Reading the interface of a minibinder against a Pseudomonas gas vesicle protein

A phenylalanine at the end of one target helix stands out at this site, with side chains from two binder helices gathered around it. The target is a gas vesicle protein from Pseudomonas, and the binder is a helical design of 65 residues.

Target: MSDVDQSQYSQPSPDQSHDDVIAQIKWQGKQIDWLLQWLVKFVANTKVEMGVTLSVGGNLVSGNLISHDAYFEQLAEDISAPFSQFANGTDASMKEMILSFKPGDSFEDTPAFHFIHLKDCQTYSSDGNPICDAGVLWRGRIAAVDGFTIGLIAKK

Starting binder: SLREEIEELLDEAREIADSENASAWQRRVVSKFVNFYYDHYSDDMPDEEFRAYIRVARIILRILQ

The predicted pose of the binder on its target:
């Protein structure tokens, strides 16, 4: 015989037990937005990209959420390119080294699950002015995000 | 000097890797970067190449946290 689950001291209904577990996880997670972390994992697993806007330290950061793999591919290109001017092959070796920084798939607690990676990112200061031109990579800790929305900022 | 500046950044990275709380990933990143630098080092490196390494080192230190 099921017990009372309405408006009293009763245990939550079956629909509410999921929410109670989620609330407990968020509390134990020490201020990491579990939904944002889930979204990061979703992008890493599916390779889907999506526009997001993050609030971080009073600034807005707007860009396309990508996997850590995609981030390191682009980072390797960006970091190695200046070494091409020295004509000594260091640029190719540098690219290879940066790519080797990607955590392996068997790595359980990878940086990818504690960090957000964006491309084509625009950062806006607290007064709404863009800080840099579009097209930059951005990486930050999930714990440092005050809030987020799905979608890019067109102006702000 | 620029050489001294990059070497100080490499030492900073090594301190992160040597800490009790360093992850296996952090240790691997630092080891690879330090080895890379000394494997590619030349007494005749131009200043611009030292500056490029300094920029890389700062990026890596940010990645390491």
């Amino acid at each position: 015989m099921s017990d009372v689950d309405q408006s009293q001291y009763s245990q939550p209904s079956p629909d509410q037990s999921h929410d109670d577990v989620i609330a407990q996880i968020k509390w134990q997670g020490k201020q990491i937005d579990w939904l944002l972390q889930w979204l990061v994992k979703f992008v890493a697993n599916t390779k889907v990209e999506m526009g997001v806007t993050l609030s971080v330290g009073g600034n807005l950061v707007s860009g396309n959420l990508i996997s850590h793999d995609a981030y390191f591919e682009q980072l390797a290109e960006d970091i190695s390119a200046p070494f091409s001017q020295f004509a000594n092959g260091t640029d190719a070796s540098m690219k290879e080294m940066i790519l080797s920084f990607k955590p392996g798939d068997s790595f359980e607690d990878t940086p990818a699950f504690h960090f957000i990676h964006l491309k084509d990112c625009q950062t806006y200061s607290s007064d709404g002015n863009p800080i840099c031109d579009a097209g930059v990579l951005w990486r930050g800790r999930i714990a440092a995000v005050d809030g987020f929305t799905i979608g890019l900022i067109a102006k702000k | 000097s620029l050489r001294e500046e990059i070497e100080e950044l490499l030492d900073e990275a090594r301190e992160i890797a040597d800490s009790e709380n360093a992850s296996a990933w952090q240790r691997r990143v630092v080891s690879k970067f330090v080895n890379f630098y000394y494997d590619h080092y030349s007494d005749d490196m131009p200043d611009e190449e030292f500056r490029a390494y300094i920029r890389v080192a700062r990026i890596i230190l940010r990645i390491l946290q």

That phenylalanine is F101. The binder's second helix lies against it and target residues T90, S93, M94, M97 and S100, while the third crosses I79, F83 and F86. Below, residues numbered up to 65 are the binder's and higher ones are the target's. Nothing is measured in a lab: the structures and the call on each effect are all computed. Each round is compared with the template, meaning the best design so far.

1. Applied to the starting template, K32P with E49I is predicted to disfavor binding strongly. K32 rests against target S100 and F101, whereas P32 only grazes M97. I49 keeps F83 and F86 and adds P82, but cannot make the glutamate's hydrogen bond to N88. The whole binder shifts. Proline probably distorts the second helix, though the two replacements are not separated here.

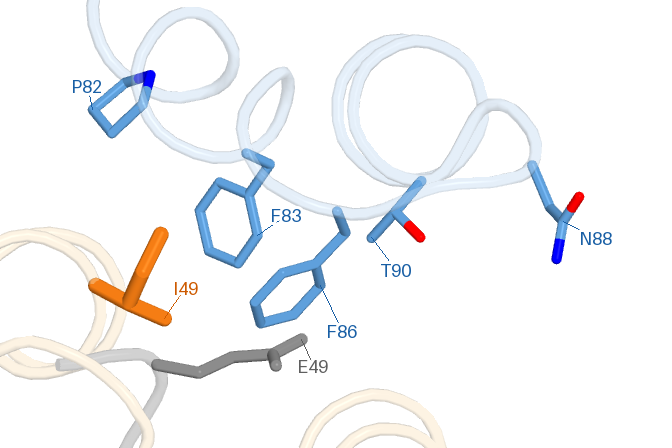
E49I near target P82, F83, F86 and N88, with the old side chain gray, the new one orange and target residues blue. Dashes in these pictures mark polar contacts in a single prediction; only those that persist from model to model count as bonds in the text.

2. The predicted binding call for W25F with E49Y is a large loss. W25 hydrogen-bonds to the backbone of target F101 and lies against P111. Phenylalanine has no ring NH to donate, and simply leans on F101. Y49 keeps F86 but gives up F83 and the N88 bond, so two polar links vanish together.

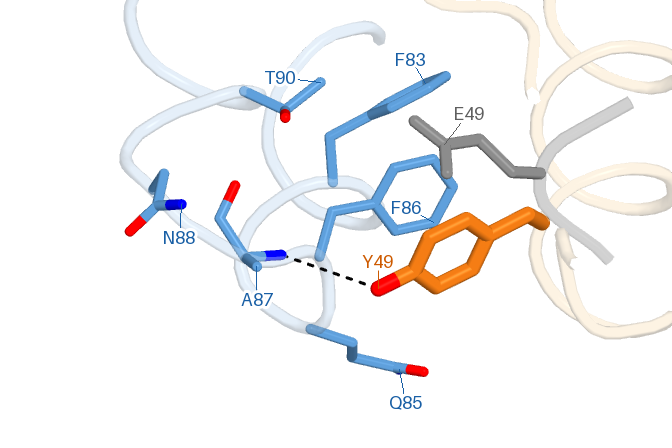
E49Y beside target F83, Q85, F86 and N88.

3. The variant with only E49Y is modelled as the weaker binder. Tyrosine finds a hydrogen bond to the backbone of target Q85, but N88 and F83 are lost, and binder P46 and E48 come off F86. Glutamate seems to fit this corner better, bonding through its tip and packing with its stem. The drop is smaller than in round 2, suggesting that W25F does additional harm there.

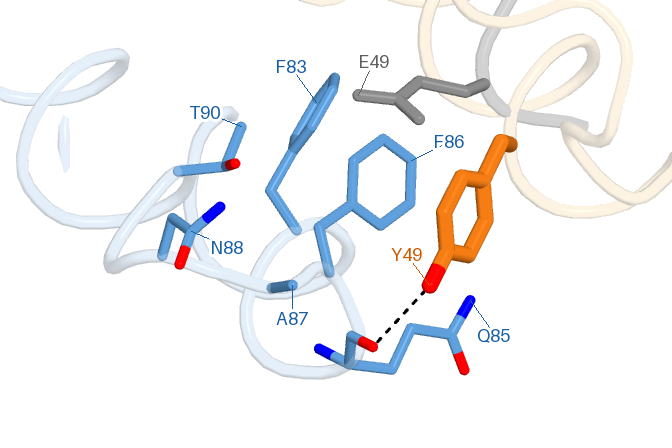
E49Y among target F83, Q85, F86 and N88.

4. As a result of A17G, predicted affinity increases. Position 17 is in the first helix, and neither residue makes steady contact with the target, so the contacts do not explain the gain. A17G joins the template.

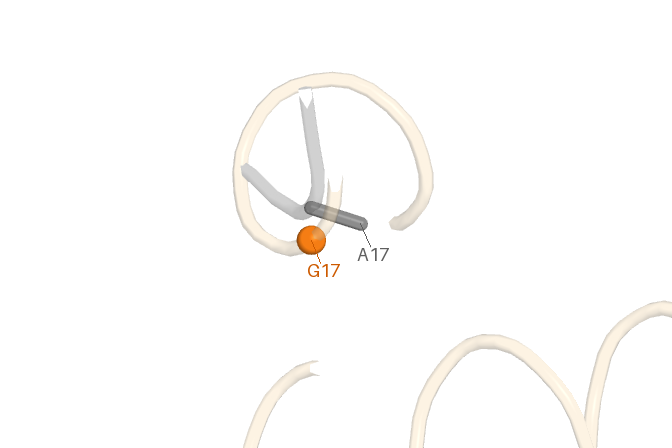
A17G, with no target residue close enough to be drawn.

5. With S23K and R28V, computed binding is judged worse than the template's. Loop position 23 has no lasting target contact either way. R28 hydrogen-bonds to the backbone of target S100, while the short, nonpolar valine reaches nothing. K32 picks up a bond to S100, but W25 loses its bond to F101 and I60 its packing there. The start of the second helix appears to loosen, and either replacement could contribute.

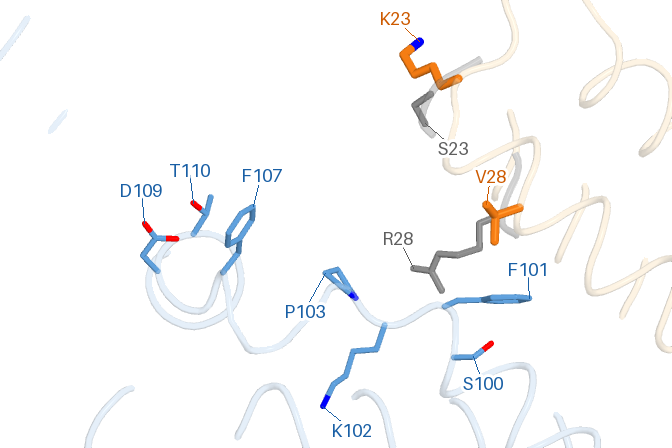
R28V and S23K, with target S100, F101, K102 and P103.

6. I60V with I63L, late in the third helix, is predicted to favor binding. V60 largely withdraws from target F101. Where I63 only brushes L75 and R139, L63 settles against F72, L75, F101 and R139, with a backbone hydrogen bond to R139. Binder Q65 adds a backbone bond to R141. Leucine branches farther from the backbone, which may suit this pocket, and the smaller valine may make room. The pair is carried forward, with the credit undivided.

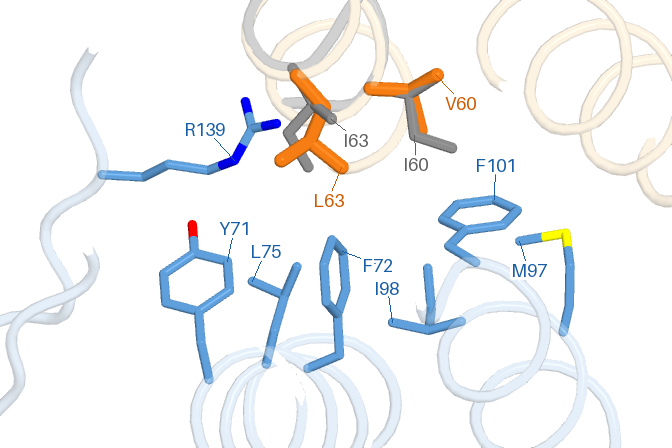
I63L and I60V near target F72, L75, F101 and R139.

7. Applied to the new template, E4R is binding-neutral in the prediction. Neither side chain at this first-helix position engages the target, which probably explains why reversing the charge goes unnoticed. The template keeps E4.

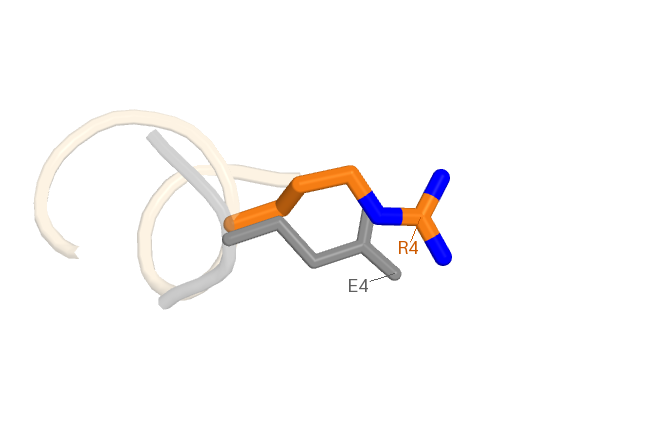
E4R, with no target residue near enough to appear.

8. The computed call for S23R with E49I is a loss. I49 touches target F83 as well as F86, but again gives up N88. R23 makes no steady contact, yet the W25 bond to F101 disappears, as in round 5, and L63 slips off L75. Both the missing N88 bond and a basic residue at 23 are plausible causes.

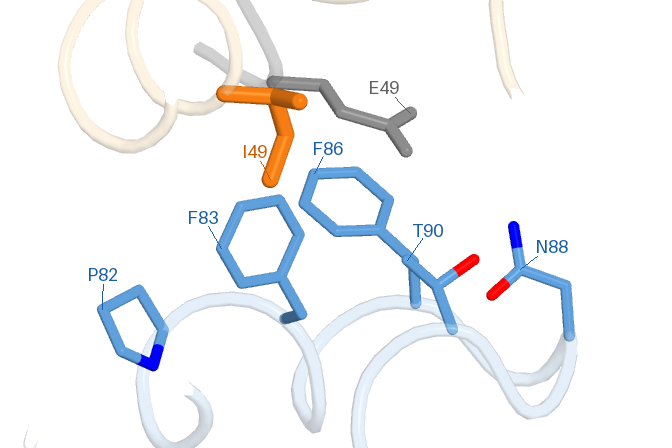
E49I next to target P82, F83, F86 and N88.

9. The K32I and A52E variant is modelled as neither stronger nor weaker. I32 keeps target F101 and trades S100 for M97. E52 extends alanine's contact with F83 to P82 and F86. Binder R55 gains a bond to the I79 backbone, while L63 loses F72. Gains and losses may cancel, and the template stays as it is.

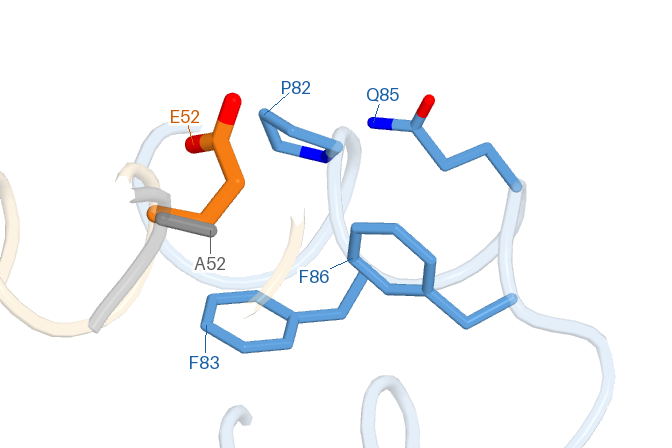
A52E beside target P82, F83 and F86.

10. With K32M and F33Y, expected affinity decreases. M32 swaps target S100 for M97 and keeps F101, just as I32 does. Y33 lies on M97 like the phenylalanine, and the Q65 bond to R141 is lost. An added hydroxyl may be unwelcome in this nonpolar patch, but F33Y is not tested alone.

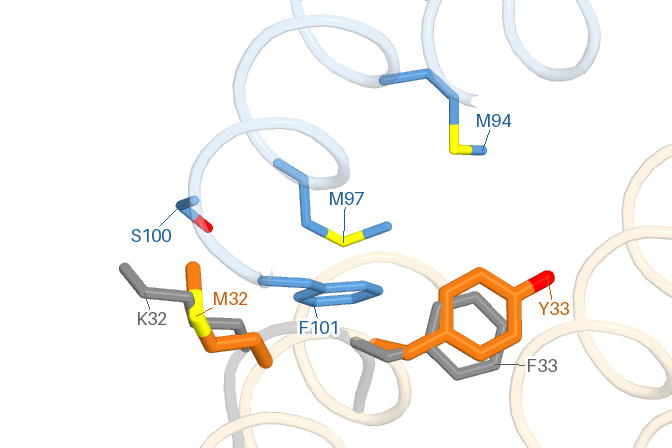
K32M and F33Y facing target M94, M97, S100 and F101.

11. For A24V with L63F, predicted binding is judged far worse. A24 only skims target D109, and V24 has no steady contact. F63 retains just L75, losing F72, F101 and R139, and the backbone bonds to R139 and R141 both go. The phenyl ring may be too bulky to seat here, although A24V could share the blame.

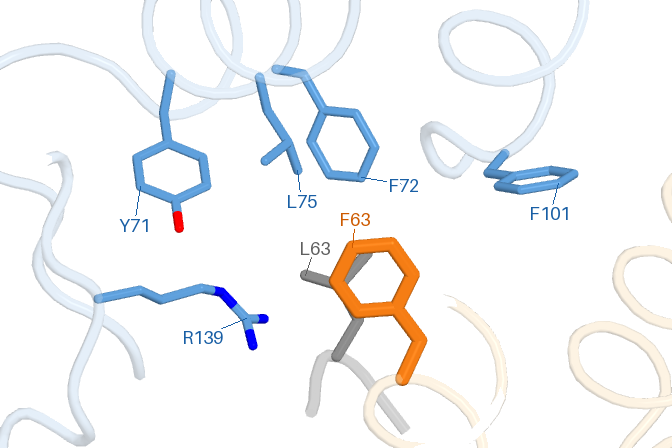
L63F near target F72, L75, F101 and R139.

12. E48D, early in the third helix, has a neutral influence on computed binding. The shorter acid still touches target F86, so the extra reach of glutamate seems unnecessary. E48 stays in the template.

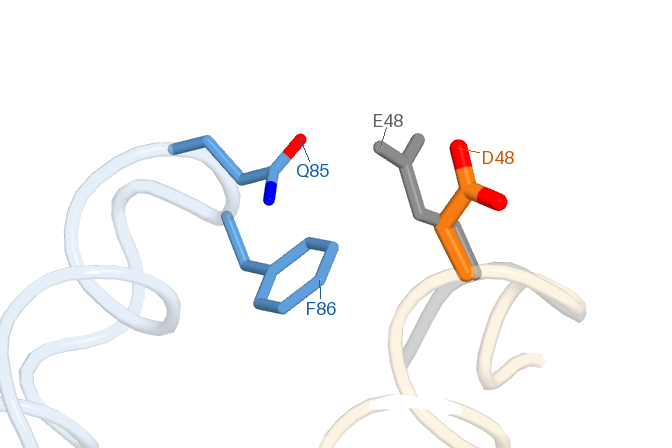
E48D beside target Q85 and F86.

13. Applied to the template, V29E with F33D is predicted to disfavor binding heavily. V29 covers target F101 and F33 covers M97; with both replaced, the binder can no longer be placed reliably. Burying two carboxylates against nonpolar side chains would cost them their water, a likely explanation for the pair's effect.

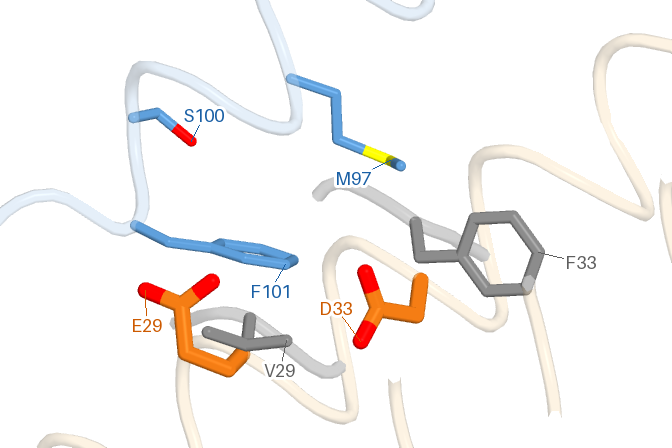
V29E and F33D with target M97, S100 and F101.

14. The predicted call for E48R is no change. Arginine rests on target F86 as both acids do, suggesting that the contact relies on the carbon stem and is indifferent to charge. The template is unaltered.

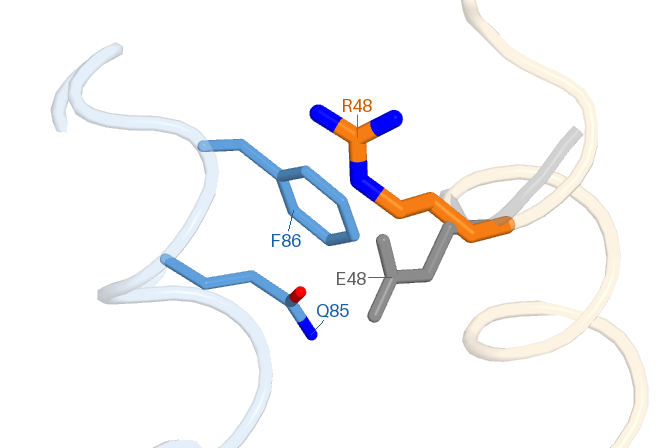
E48R alongside target Q85 and F86.

15. The F36Q and Y53F variant is expected to be the weaker binder. F36 spans target T90, S93, M94 and M97. Q36 loses T90 but hydrogen-bonds to S93, as H40 now does too. F53 keeps the tyrosine's contacts with F83 and M94. The new bonds may not repay the loss of an aromatic face over the methionines, though the missing Y53 hydroxyl could also matter.

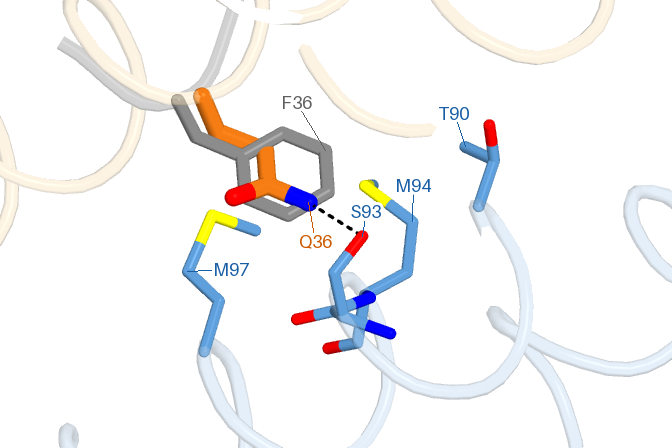
F36Q against target T90, S93, M94 and M97.

16. With L63H, predicted affinity holds. Histidine keeps target F72, L75 and R139, loses F101 and the R139 backbone bond, and gains a hydrogen bond to Y71. Binder W25 also reaches F72. This ring is smaller than phenylalanine's and finds a polar partner, which may be why it is tolerated. The template keeps L63.

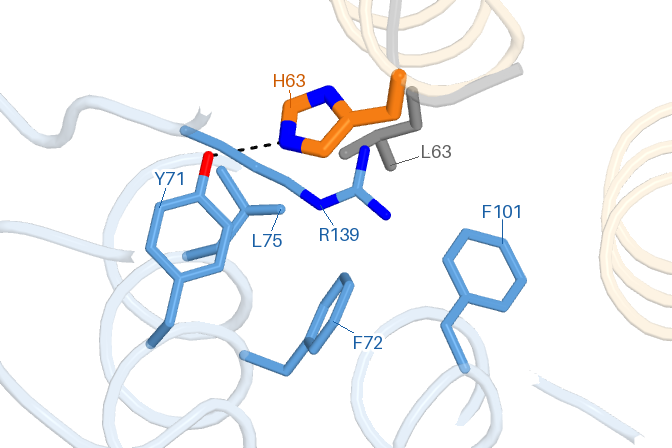
L63H among target Y71, F72, L75, F101 and R139.

The best design overall is the template from round 6, carrying A17G, I60V and I63L. It has a confidently modelled interface and is predicted to bind better than the start.

Final binder: SLREEIEELLDEAREIGDSENASAWQRRVVSKFVNFYYDHYSDDMPDEEFRAYIRVARIVLRLLQ

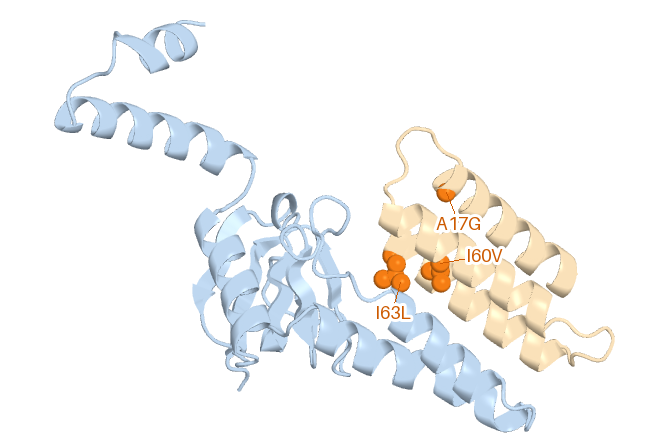
The whole final complex, with the target pale blue, the binder pale orange and side chains that differ from the start as orange spheres.

For this target, the predictions favor a nonpolar center: binder V29, F33 and F36 over target F101, M97 and M94, with Y53 and V56 against F83 and M94. At the edges, they favor hydrogen-bonding side chains, with W25 and R28 reaching the target backbone at F101 and S100, and E49 reaching N88. Leucine at 63, paired with valine at 60, suits the pocket by target F72 and L75, and histidine does about as well. Glycine at 17 helps for unclear reasons, while positions 4 and 48 accept either charge.

They disfavor tyrosine at 49 and the acidic pair at 29 and 33. Proline at 32, phenylalanine at 25 or 63, valine at 24 or 28, glutamine at 36, tyrosine at 33, isoleucine at 49 and basic residues at 23 also deserve caution, though each appears only alongside another replacement.